Side-chain substitutions in a minibinder against an M.TaqI-like methyltransferase domain

The target was a Type II methyltransferase M.TaqI-like domain-containing protein from Nitrososphaerota.

Target sequence: MYLPSDDSIFLANIVSRYHGILALEIGTSSGTILRELSKNFRVVVGTDIDFYSLKHMLMMSRNESVICCDAASALHNVKFDLIVSNPPYLPSNKNHVDKSVDGGPTGIEVSIHFLTSALDKLTGDGKILFLFSNLSDTCKLDRFIAKNNLVMKKIAQKDLFYETLQIIELTT

Starting binder sequence: MRPLGLLFDPDRVDLAEVRRLVDEGRWQELRDYMEARGNKVGDDLTDPEDQDLVAEVLSLFLGPPR

All structures were computed, and each outcome came from comparing predicted interfaces rather than from measurement.

1. Candidate L60M was flagged with a large rise in predicted affinity over the starting design. In the binder's third helix, L60 had rested against target V78 and formed a backbone hydrogen bond with target H76. Methionine kept both contacts, reached target V45 and L75 as well, and added a backbone bond with target N77. Its longer, flexible side chain probably filled this hydrophobic patch more completely. The candidate became the working design.

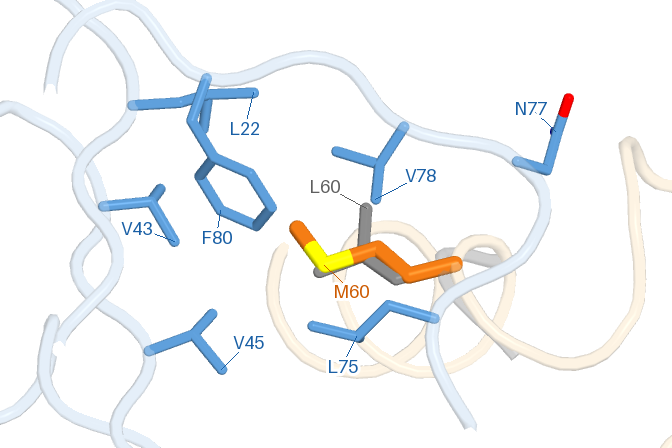
Binder substitution L60M, with the old side chain in gray, the new one in orange and target residues, including V45, L75, N77 and V78, in blue. The close-ups each come from a single predicted structure, whose polar contacts are dashed; the text follows the consensus of the predictions, so the two can differ.

2. Following F8Y, predicted binding to the target was reduced. In the binder's first strand, tyrosine preserved the backbone hydrogen bonds with target V66 and C68 and the packing against target I67, although binder F61 lost touch with target A74. The added hydroxyl may have been poorly suited to these nonpolar surroundings. F8 was retained.

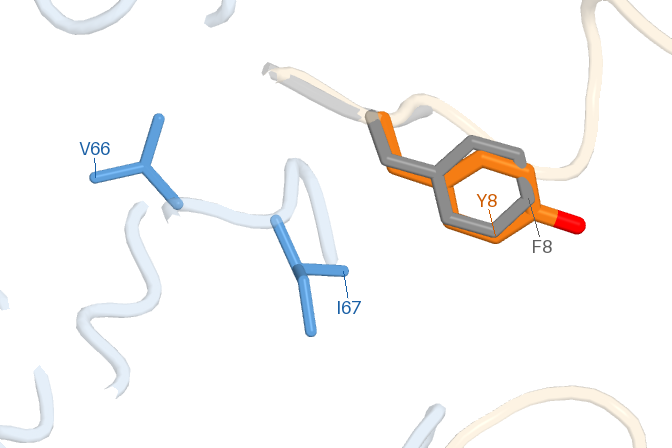
Binder substitution F8Y beside target V66 and I67.

3. Where D47N was made, the binder's modelled affinity was essentially preserved. The loop aspartate had formed a salt bridge with target R62, whereas neutral asparagine made no lasting contact. Binder D50 also paired with that arginine, which may have made the bridge dispensable. The substitution was not carried forward.

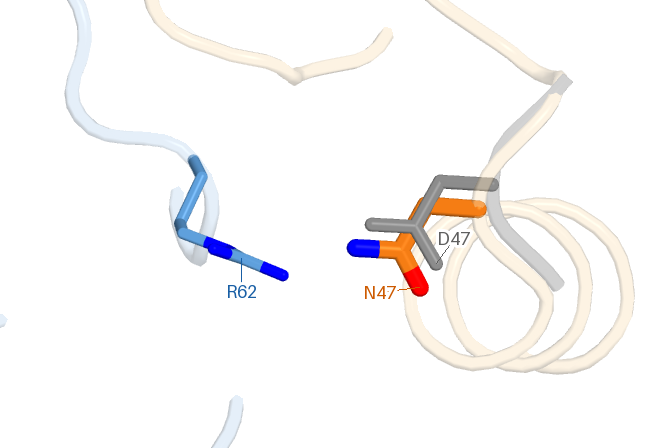
Binder substitution D47N with target R62.

4. Candidate K40D registered as about level in predicted affinity. The loop lysine had only grazed target K55, and aspartate formed no stable contact despite its complementary charge. The position seemed too peripheral for its charge to matter, and K40 stayed.

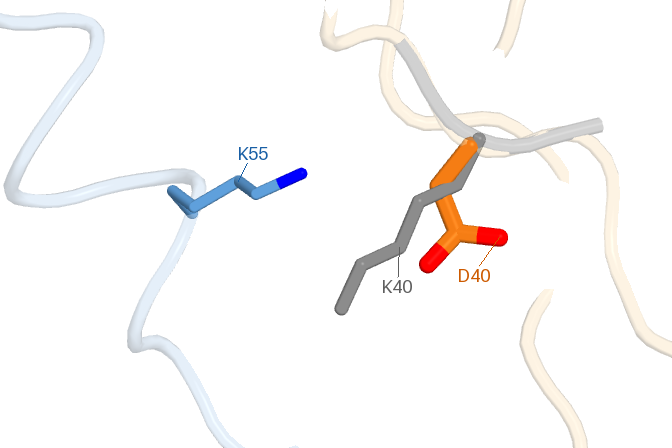
Binder substitution K40D with target K55.

5. Following S59Y, computed binding was enhanced. Serine in the third helix had brushed target N77, and tyrosine had no persistent partner. Elsewhere, binder P10 and V57 gained packing against target I67, while binder F61 lost contact with target I67 and L75. The benefit may have been indirect, but the contacts did not establish its cause. S59Y joined L60M in the working design.

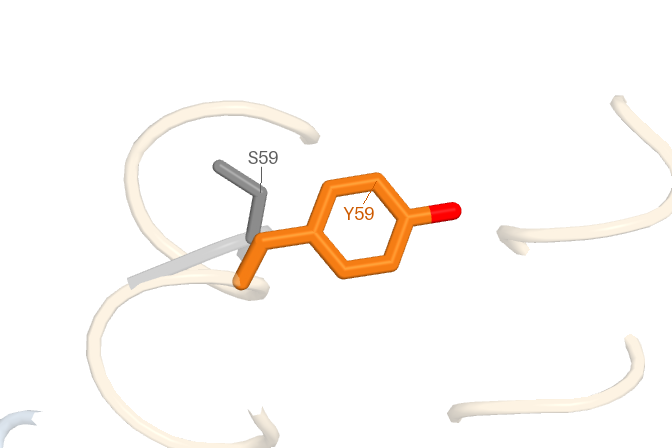
Binder substitution S59Y, with no target residue near enough to be drawn.

6. Where L6M was made, predicted affinity fell. This strand position kept its backbone hydrogen bonds to target S65 and V66, while binder F61 replaced binder V57 against target I67. That exchange offered no clear explanation for the loss. The working design kept L6.

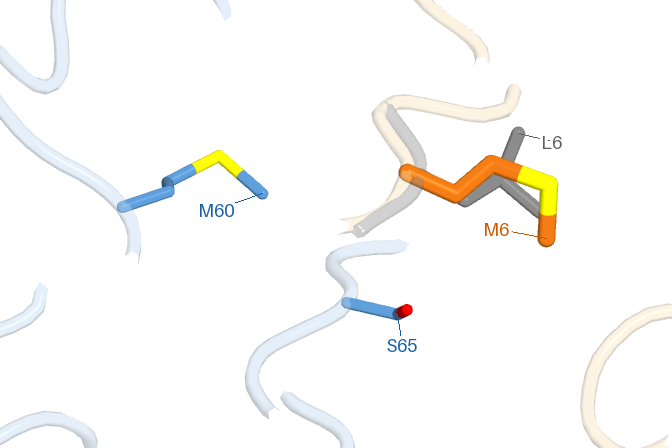
Binder substitution L6M near target M60 and S65.

7. Candidate G63S was marked down in predicted affinity. Glycine, in the loop after the third helix, had lightly touched target N77, and serine held no contact. Binder F61 regained target I67 and L75, while binder V57 lost target I67. Glycine permits backbone shapes that are costly for other residues, and this loop may have depended on one. G63 was retained.

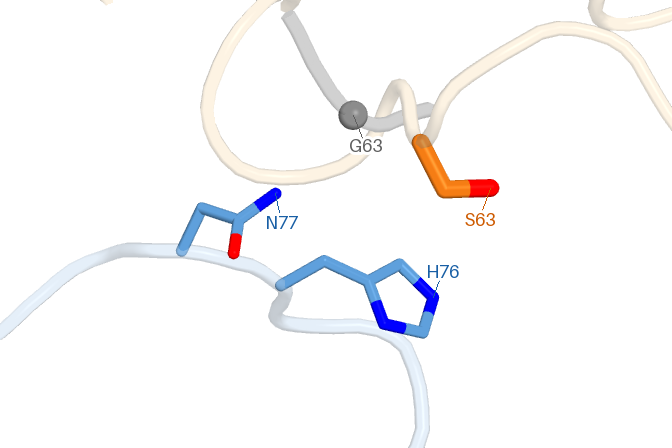
Binder substitution G63S near target H76 and N77.

8. Following V57T, modelled binding was sharply reduced. From the third helix, valine had packed against target V45, S65 and I67, of which threonine kept only S65. The two side chains are similar in shape, so the likely cost was placing a hydroxyl where a methyl group had met a hydrophobic surface. The substitution was discarded.

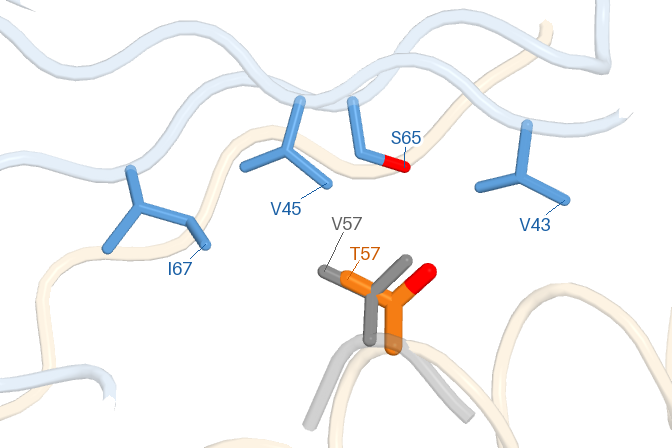
Binder substitution V57T facing target V43, V45, S65 and I67.

9. Where L4R was made, expected affinity was little changed. Leucine in the N-terminal loop had leaned on target M60. Arginine merely skimmed target M59 through R62, and the backbone bond between binder G5 and target E64 disappeared. This edge of the interface appeared to contribute little, and L4 remained.

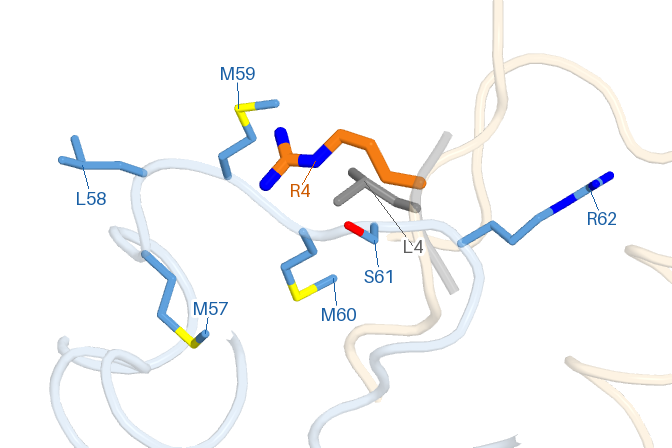
Binder substitution L4R alongside target M57 through R62.

10. Candidate V57A was flagged with a steep drop in predicted affinity. Alanine gave up valine's packing against target V45 and I67 and scarcely reached target S65. Binder P10 also lost target I67, although binder L6 gained packing against target S65. Together with V57T, this suggested that the position needed both bulk and nonpolar character. V57 was kept.

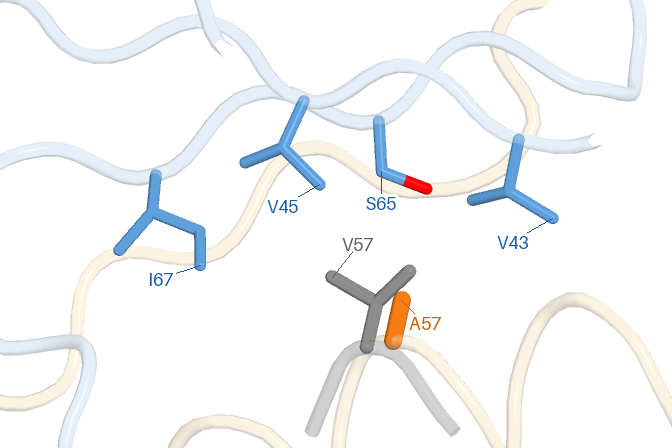
Binder substitution V57A facing target V43, V45, S65 and I67.

11. Following F8V, predicted binding was practically unaltered. Valine lost the ring's packing against target I67 but maintained the backbone bonds with target V66 and C68. Binder G5, D47 and V57 lost contacts, while binder Y59 and F61 gained others. The strand pairing apparently did not require an aromatic side chain. The working design was unchanged.

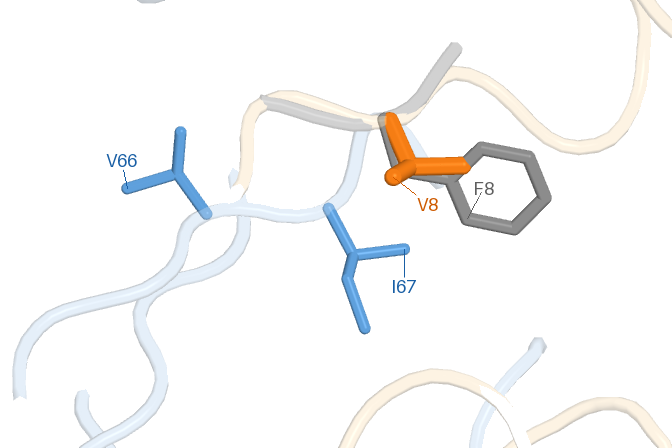
Binder substitution F8V beside target V66 and I67.

12. Where F61V was made, computed affinity climbed. At this third-helix position, valine touched target A74 just as phenylalanine had. Binder Y59 gained a backbone hydrogen bond to target N77 and binder M60 gained packing against target L75, although binder F8 and V57 lost contact with target I67. The smaller side chain may have let the helix end settle against the target loop. F61V entered the working design.

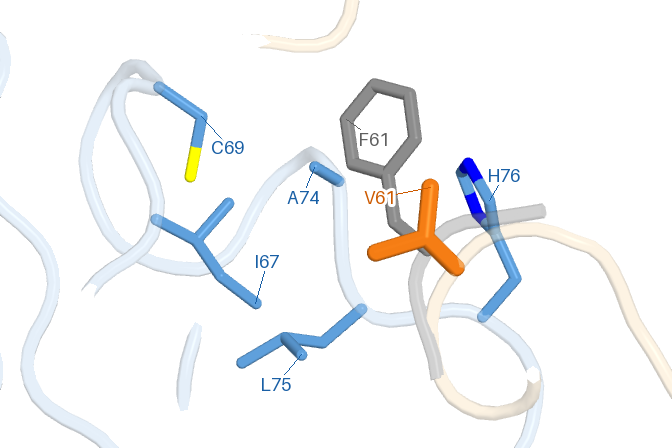
Binder substitution F61V among target I67, A74, L75 and H76.

13. Candidate L7V came out roughly flat in predicted affinity. Like leucine, valine at this strand position packed against target F51, L54, K55 and V66, so the shorter hydrophobic side chain seemed sufficient. Elsewhere, binder G38 gained a backbone bond to target K55, binder M60 reached target L22, and binder V61 traded target A74 for I67, without net benefit. L7 was retained.

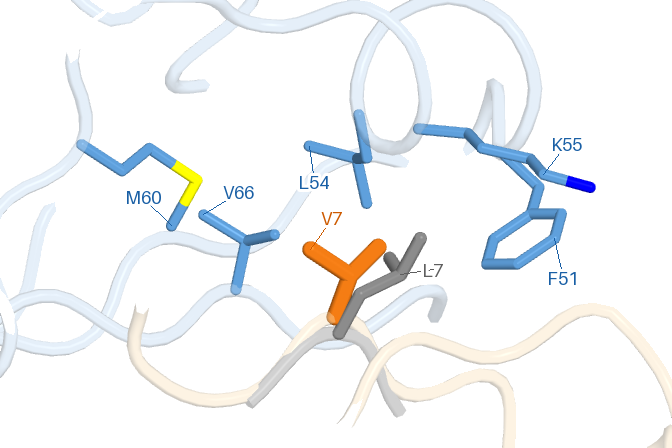
Binder substitution L7V among target F51, L54, K55 and V66.

14. Following F8E, predicted binding was greatly reduced. The binder shifted on the target, and position 8 lost its backbone bonds with target V66 and C68. Binder L6 also lost its bond with target V66, and binder L7 left target F51 and L54. New contacts from binder M60 and P64 did not compensate. Burying a charge near target I67 would be costly, which plausibly disrupted the strand pairing. The substitution was dropped.

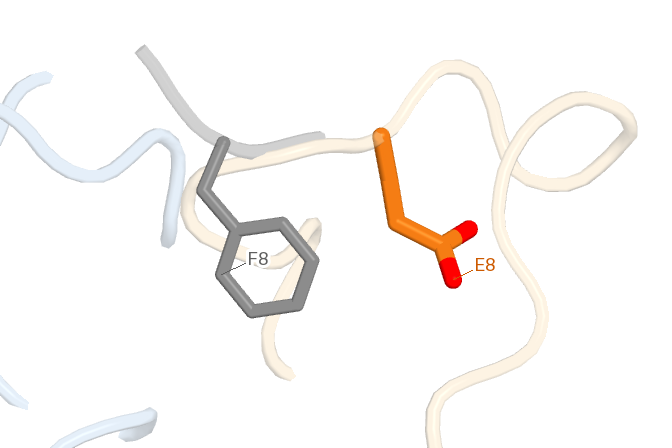
Binder substitution F8E, with the old binder laid onto the new pose and no target residue near enough to be drawn.

15. Where V61N was made, modelled affinity held about steady. Asparagine replaced packing against target A74 with a hydrogen bond to that residue's backbone, and its own backbone bonded to target H76 and N77. Binder F8 and V57 regained target I67, while binder Y59 lost its bond to target N77. Polar contacts apparently could stand in for packing here, but V61 stayed.

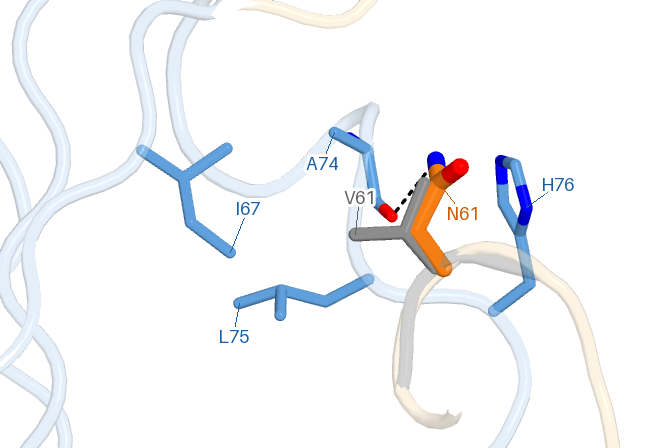
Binder substitution V61N among target I67, A74, L75 and H76.

16. Candidate G5I registered little change in predicted affinity. The loop glycine had made only glancing contact with target S61, R62, E64 and S65, whereas isoleucine packed against R62 and S65. Binder R2 also came near the like-charged target R62, which may have offset any gain. The substitution was not adopted.

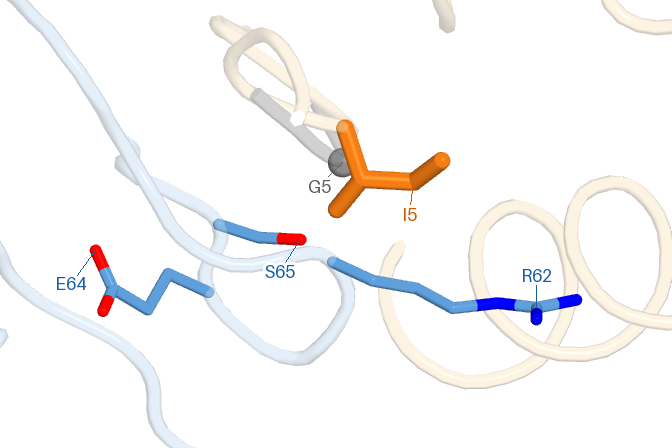
Binder substitution G5I near target R62, E64 and S65.

The best design of the series combined S59Y, L60M and F61V. Its interface was modelled with confidence, and its predicted binding was far better than that of the start.

Final binder sequence: MRPLGLLFDPDRVDLAEVRRLVDEGRWQELRDYMEARGNKVGDDLTDPEDQDLVAEVLYMVLGPPR

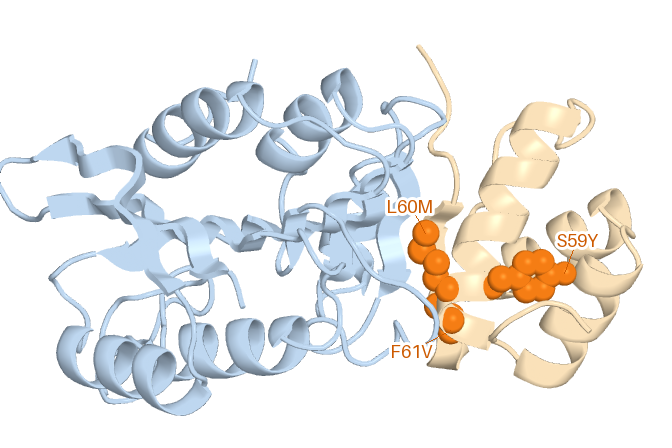
The final complex, with the target in pale blue, the binder in pale orange and the substituted side chains Y59, M60 and V61 as orange spheres.

Overall, the predictions favored a binder anchored by a strand and a helix. Binder residues 6 to 8 paired through their backbone with target S65, V66 and C68. Leucine was preferred to methionine at position 6, leucine or valine covered the target helix around F51 from position 7, and phenylalanine or valine served at position 8. On the binder's third helix, the predictions favored valine at 57, tyrosine over serine at 59, methionine at 60 to reach target V45, L75 and V78, and a compact residue such as valine or asparagine at 61. Acidic binder residues complemented target R42 and R62, although D47 alone was dispensable. The changes to avoid, by these predictions, were a polar or undersized side chain at binder position 57, tyrosine or especially glutamate at 8, and serine in place of glycine at 63.